The target is a GAF domain-containing protein from Paracoccus liaowanqingii, or possibly one domain of it. Its binding site spans helices, strands and loops, mixing hydrophobic and charged side chains.

Target sequence: MVARGSCCRMDRQEMSARAAVVSKILKHREALQPLLASVCDQARHRFGVPSAMVNLIDDHRQVTVAGSGHVLDVIPRQRSFCNTTIRSDMPLIVEDASEHAAFKDNPLVTGPPYIRFYAGVPLLFMREVRLGALCICDQKRRHFSRGDIAELEELADQVISGIAHAQFPSFLR

The starting design is a helical minibinder of 69 residues: DITLEEYIEIAADEFMKYLKREFGHLSPEVYQEKREEFKEFARKLLEENGLEFNDENIDFIMVRFMLSQ

Co-folded model of the target and the binder:
Amino acid sequence: MVARGSCCRMDRQEMSARAAVVSKILKHREALQPLLASVCDQARHRFGVPSAMVNLIDDHRQVTVAGSGHVLDVIPRQRSFCNTTIRSDMPLIVEDASEHAAFKDNPLVTGPPYIRFYAGVPLLFMREVRLGALCICDQKRRHFSRGDIAELEELADQVISGIAHAQFPSFLR
Amino acid sequence: DITLEEYIEIAADEFMKYLKREFGHLSPEVYQEKREEFKEFARKLLEENGLEFNDENIDFIMVRFMLSQ
């Protein structure tokens, strides 16, 4: 069956699924702060790093929705380590960004804050919508074991579940 | 070559997998109610927008349904 009238097909073309969810989360992010800040504090304490963040990626930017320690607020998507993380369902582990082909020339590596270590877990919403990442960063290189990755993944699960429950609370009780 | 109703059922099955994974404590009655709400929403969205019956559009329908809640 052929759709009638092009005026009835506007919504899908105006915003990607990821961008729509990110926009809703950012609009209502105050309610998320207790949970997300707590997860970021836990990550920072557990791994002894100066920075933990929940970063969301819209069409143009990385936006830090919550964090602990040294955090970035908003940066262009092109500078974002988390933008690379969301390309797959797998964690991205960069033990020394100054030696990594994808990141060695990144302004966040060659200048302040001089990132060396990055570990990011994609925040998978529903099936395939990767909203952003829970990440930790350090100015020192670090080894990050499979056990460390598993612990960061558990924290990322808390972030995603918290977002889902905060955005859709009483309708699903 | 699948029908509208077949596609809606596939999408509803995917949505129910998500609900059970993320909201695993809900009663069977709530799951069934949400399944029927999802199917009606999906039918309207597909008919009004003429969307192709592919896997990517299942994600789109699911996201739009959740945002409407």

None of these binders was made or tested; all structures and binding outcomes are predictions.

## Round 1: L4K, E22Q, F60L, L67Y

The binder bearing L4K, E22Q, F60L and L67Y is predicted to stick to the target better than the starting design. On binder helix 3, Leu67 lay against the target's Ala20 and Lys24; Tyr67 keeps Lys24, reaches Phe168 and hydrogen-bonds to Gln167. On helix 1, Gln22 retains the glutamate's hydrogen bonds to target Ser161 and His165 and adds contact with Ala164.

The binder's Leu60 grazes target Ala17, while Lys4 makes no lasting contact. The pose shifts, and no single mutation can take the credit. All four carry forward into the running best.

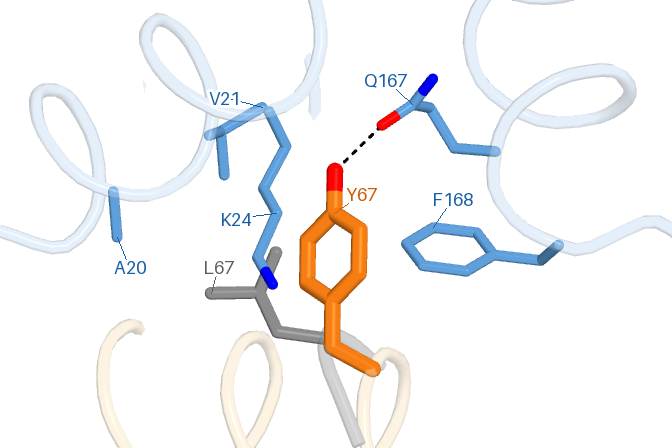
L67Y, with the old side chain in gray, the new one in orange, and target Ala20, Val21, Lys24, Gln167 and Phe168 in blue. The close-ups each come from a single predicted structure, whose polar contacts are dashed; a bond that most other predictions lack is treated as absent in the text.

## Round 2: K34Y, D59M

With K34Y and D59M applied, predicted binding is greatly enhanced. On binder helix 3, Asp59 formed a salt bridge with target Arg127 and touched Val129. In a shifted pose, Met59 nestles among the target's Ala17, Arg18, Val21, Phe125, Val129 and Leu131. A flexible, nonpolar side chain plausibly suits this largely hydrophobic patch better than a charge does.

On helix 2, Tyr34 meets target Phe171 as the lysine did, and may also contribute. Both mutations are kept.

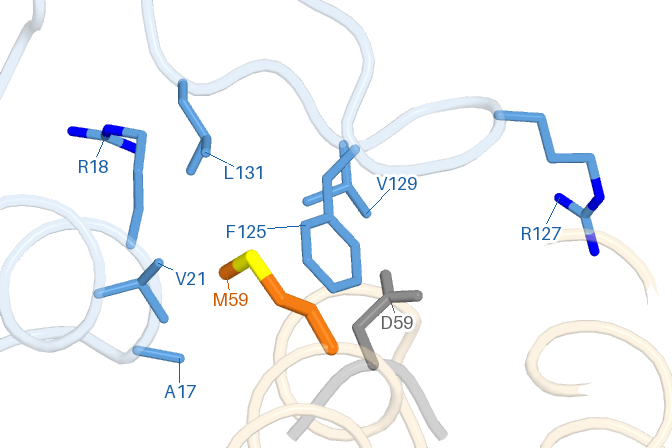
D59M among target Ala17, Arg18, Val21, Phe125, Arg127, Val129 and Leu131.

## Round 3: H25G, E56A

According to the prediction, the H25G and E56A variant binds far worse than the running best. The binder's loop residue His25 hydrogen-bonded to the backbone of target Leu172, and Glu56 on helix 3 paired with target Arg18. Neither replacement can supply those side-chain interactions, a likely cost, though the variant has no reliable pose to inspect. Both mutations are dropped.

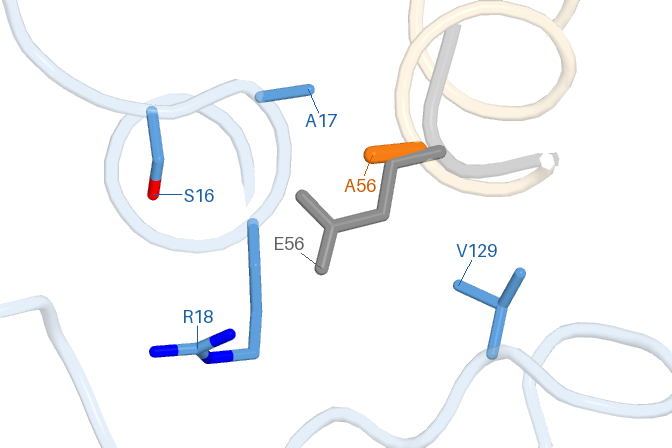
E56A, with the variant laid onto the earlier pose, near target Ser16, Ala17, Arg18 and Val129.

## Round 4: R21K, Y67L

The R21K and Y67L variant's modelled binding falls far short of the running best. Binder Leu67 touches the target's Ala20, Val21 and Phe168, but gives up the tyrosine's contact with Lys24 and hydrogen bond to Gln167. On helix 1, Lys21 loses the arginine's faint touch on target Leu124. The pose also moves, breaking the bond from binder Gln22 to target Ser161, so the cost may be spread across the interface. Neither mutation is kept.

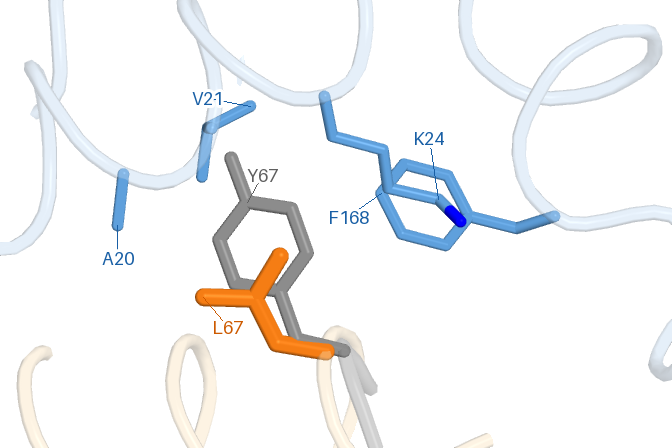
Y67L, with the old binder laid onto the new pose, beside target Ala20, Val21, Lys24 and Phe168.

## Round 5: F23L, L60T

The F23L and L60T variant is expected to engage the target far less strongly than the running best. Phe23, on binder helix 1, sat among the target's Ala164, His165, Phe168, Phe171 and Leu172. Leucine probably fills that space less well, while threonine puts a polar group where binder Leu60 met target Ala17. No dependable pose emerges, and the running best stands.

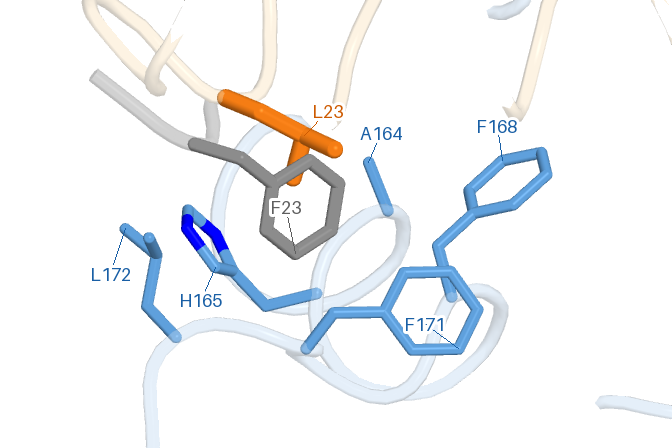
F23L among target Ala164, His165, Phe168, Phe171 and Leu172.

## Round 6: E56L, Y67V

In the E56L and Y67V variant, the binder's computed hold is far weaker, and its placement is uncertain. Leucine cannot reproduce the salt bridge from binder Glu56 to target Arg18. Valine lacks the tyrosine's reach toward target Gln167 and is generally less at home in a helix. Either change could matter, and both are discarded.

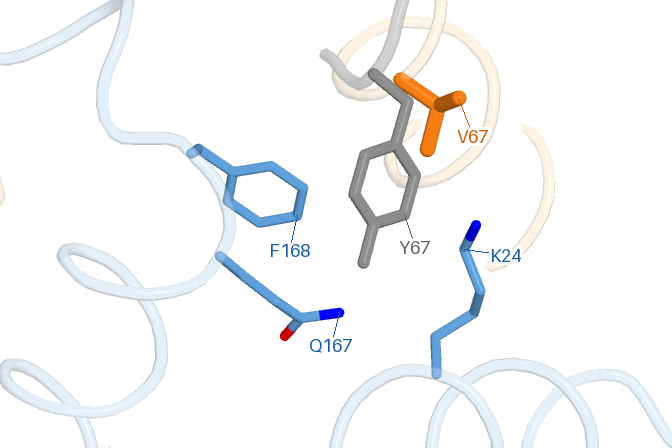
Y67V, with the variant overlaid on the earlier pose, near target Lys24, Gln167 and Phe168.

## Round 7: L26V, Q69S

The binder bearing L26V and Q69S is predicted to stick far worse than the running best, which stays in place. Its loop residue Leu26 only brushed target Phe171 and Arg173, and the terminal Gln69 rested on Phe171. Both replacements are shorter, but the variant cannot be placed reliably, and these modest contacts do not explain so large a loss.

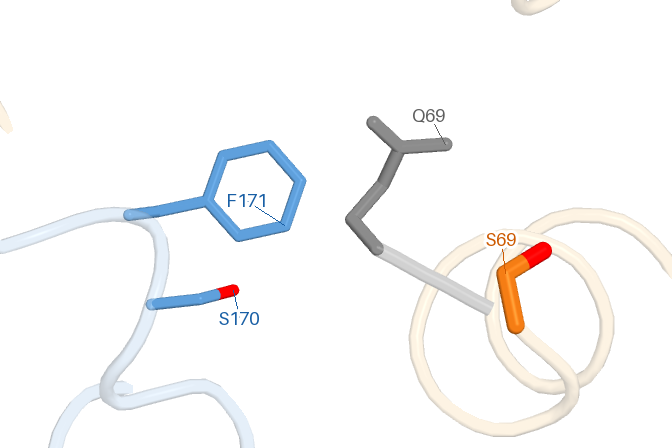
Q69S, with the variant laid onto the earlier pose, beside target Ser170 and Phe171.

## Round 8: F15H, V63F

With F15H and V63F applied, modelled binding is sharply reduced. Val63, on binder helix 3, fitted against target Val21, Phe125 and Phe168, where a bulky ring may not have room. Phe15 on helix 1 hardly reached target Phe171, so histidine there might instead disturb the binder's own fold. Without a trustworthy pose, both ideas remain inferences. Neither mutation carries forward.

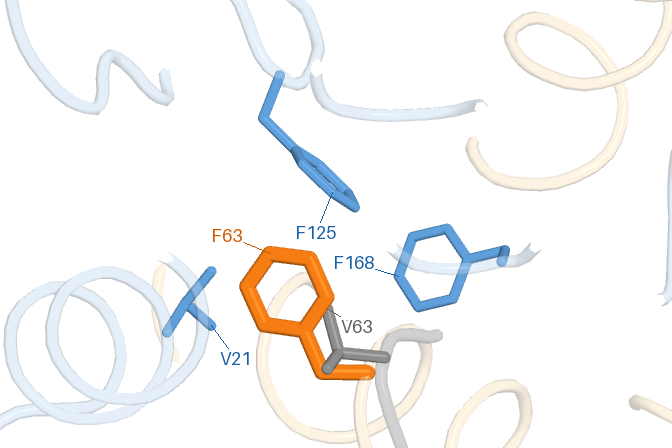
V63F, with the variant overlaid on the earlier pose, among target Val21, Phe125 and Phe168.

## Round 9: N57H, I58T

According to the prediction, the N57H and I58T variant binds far worse than the running best and finds no convincing pose. On binder helix 3, Asn57 skimmed target Ala17, and Ile58 leaned on Met126. The smaller, more polar threonine may be a poor partner for that methionine, although its effect cannot be separated from the histidine's. Both are set aside.

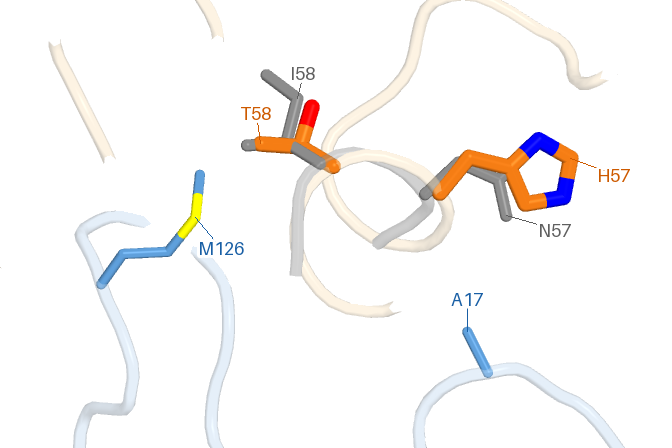
N57H and I58T, with the variant laid onto the earlier pose, near target Ala17 and Met126.

## Round 10: E14D, L60V

The E14D and L60V variant's computed binding underperforms the running best by a wide margin. On binder helix 1, Asp14 keeps the salt bridge to target Arg127 but loses the glutamate's contact with Met126. Binder Val60 only just reaches target Ala17, and the bridge from binder Glu56 to target Arg18 disappears. Each mutation preserves chemical character while removing a carbon, which suggests that reach matters here. Neither is retained.

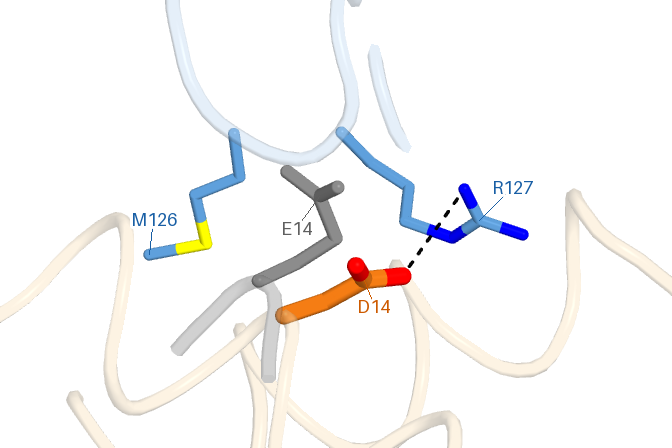
E14D beside target Met126 and Arg127.

## Round 11: E14Y, M66A

The E14Y and M66A variant is expected to engage the target far less strongly than the running best. Tyrosine removes the charge that paired binder Glu14 with target Arg127. Alanine removes most of the helix 3 side chain that lay across target Phe168 and Phe171. Either loss could explain the result, but the pose is too uncertain to tell. The running best is unchanged.

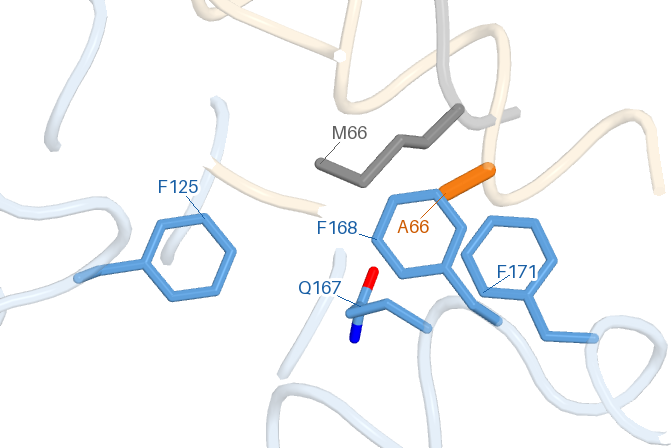
M66A near target Phe125, Gln167, Phe168 and Phe171.

## Round 12: M59D, Y67L

In the M59D and Y67L variant, which restores two starting residues, the binder's predicted hold is far weaker. Its Asp59 regains the salt bridge to target Arg127 but, of the methionine's partners, keeps only Val129. Its Leu67 cannot hydrogen-bond to target Gln167, and as the pose shifts, binder Phe23 leaves target Phe168. The recovered charge pair apparently cannot offset these losses, and both reversions are dropped.

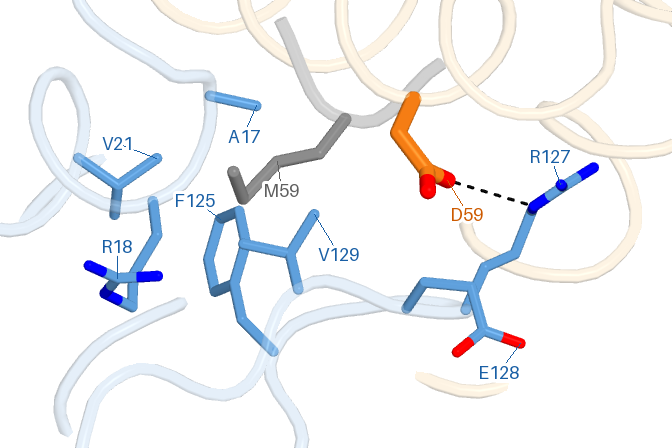
M59D among target Ala17, Arg18, Val21, Phe125, Arg127, Glu128 and Val129.

## Round 13: M59N, Y67F

The binder bearing M59N and Y67F is predicted to stick worse than the running best. Its Asn59 touches target Met126 and Val129 and hydrogen-bonds to the backbone of Arg127, leaving most of the hydrophobic patch. Its Phe67 meets target Ala20, Lys24 and Phe168 but has no hydroxyl for Gln167. The loss is milder than in round 12, perhaps because position 59 stays neutral or position 67 keeps a ring. Neither mutation is kept.

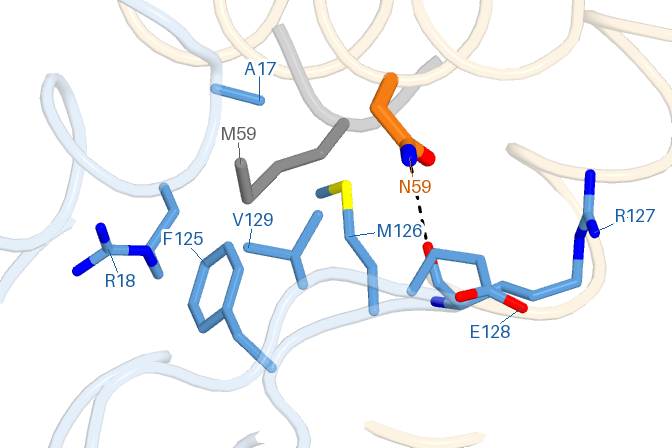
M59N among target Ala17, Arg18, Phe125, Met126, Arg127, Glu128 and Val129.

## Round 14: Q22R, Y67E

With Q22R and Y67E applied, predicted binding is enhanced. Binder Arg22 preserves the glutamine's interactions with target Ser161, Ala164 and His165, adding contact with Ile160 and a salt bridge to Asp157. Binder Glu67 stays against target Lys24 and Phe168, trading the Gln167 hydrogen bond for a salt bridge to Lys24.

Each new side chain meets an opposite charge, a plausible source of the gain, and the tyrosine's hydrogen bond proves replaceable. This variant becomes the running best.

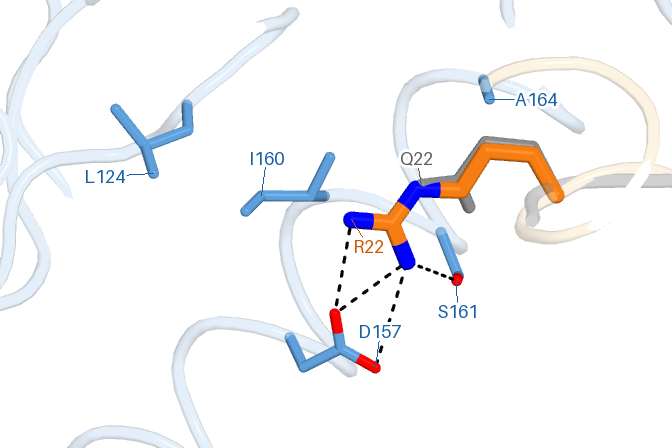
Q22R beside target Leu124, Asp157, Ile160, Ser161 and Ala164.

## Round 15: R22Q, D55S

According to the prediction, the R22Q and D55S variant binds about as well as the running best. Binder Gln22 gives up target Asp157 and Ile160 while retaining the hydrogen bonds. On helix 3, Ser55 loses the aspartate's bridge to target Arg127 and only grazes Met126, Glu128 and Val129. Neither salt bridge seems essential, hinting that Glu67 mattered more in round 14, though no variant isolates it. The running best keeps Arg22 and Asp55.

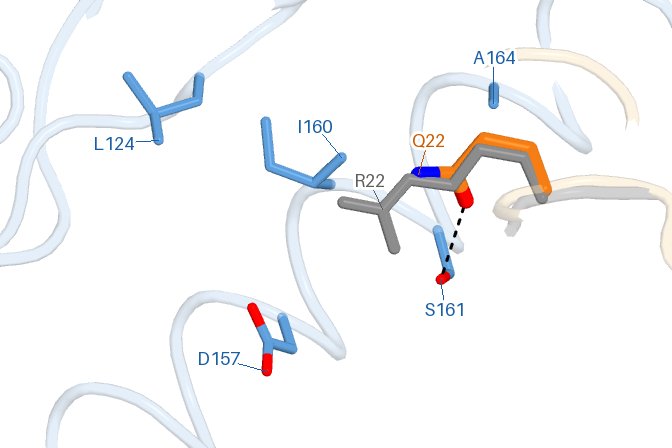
R22Q near target Leu124, Asp157, Ile160, Ser161 and Ala164.

## Round 16: R22Q, E56A

The R22Q and E56A variant's modelled binding falls far below the running best, with no reliable pose. Since R22Q was tolerated alongside D55S, suspicion falls on E56A. Binder Glu56 held target Arg18 through both a salt bridge and a hydrogen bond to its backbone, and replacing it also accompanied large losses in rounds 3 and 6. Neither mutation is adopted.

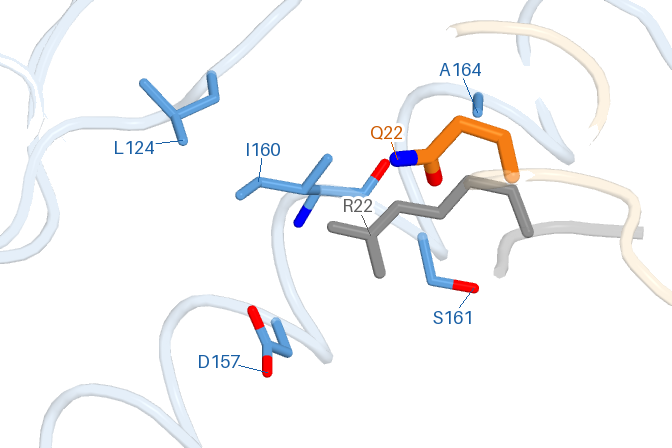
R22Q with target Leu124, Asp157, Ile160, Ser161 and Ala164.

## What this target wants

The best design overall comes from round 14. It carries L4K, E22R, K34Y, D59M, F60L and L67E, has a confidently modelled interface, and is predicted to bind far better than the start.

Final sequence: DITKEEYIEIAADEFMKYLKRRFGHLSPEVYQEYREEFKEFARKLLEENGLEFNDENIMLIMVRFMESQ

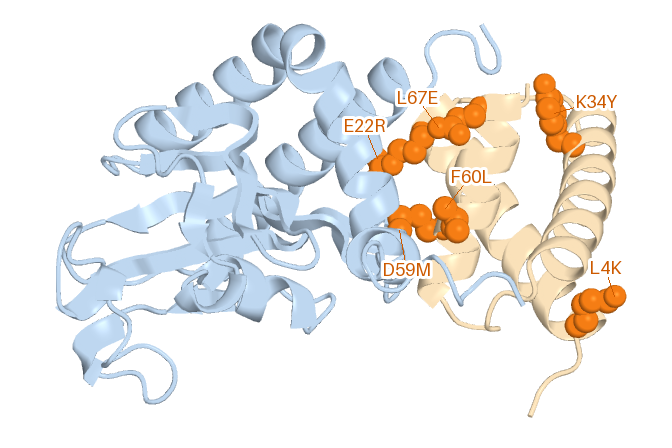
The final complex, with the target pale blue, the binder pale orange, and side chains that differ from the start as orange spheres.

Because mutations came in groups, lessons about single positions are inferences. The predictions favor a hydrophobic center on the binder: Met59 in the patch around target Val21, Phe125 and Leu131, a compact Val63 nearby, and an aromatic Phe23 and a long Met66 against target Phe168 and Phe171.

Around that center, they favor binder glutamates facing the target's positive charges: Glu56 with Arg18 most consistently, then Glu67 with Lys24 and Glu14 with Arg127. Binder position 22 appears to accept arginine or glutamine, both of which hydrogen-bond to target Ser161.

The predictions argue against a short polar residue at binder position 59, extra bulk at 63, loss of the acid at 56, and trimming the side chains at 14, 23, 58, 60 or 66.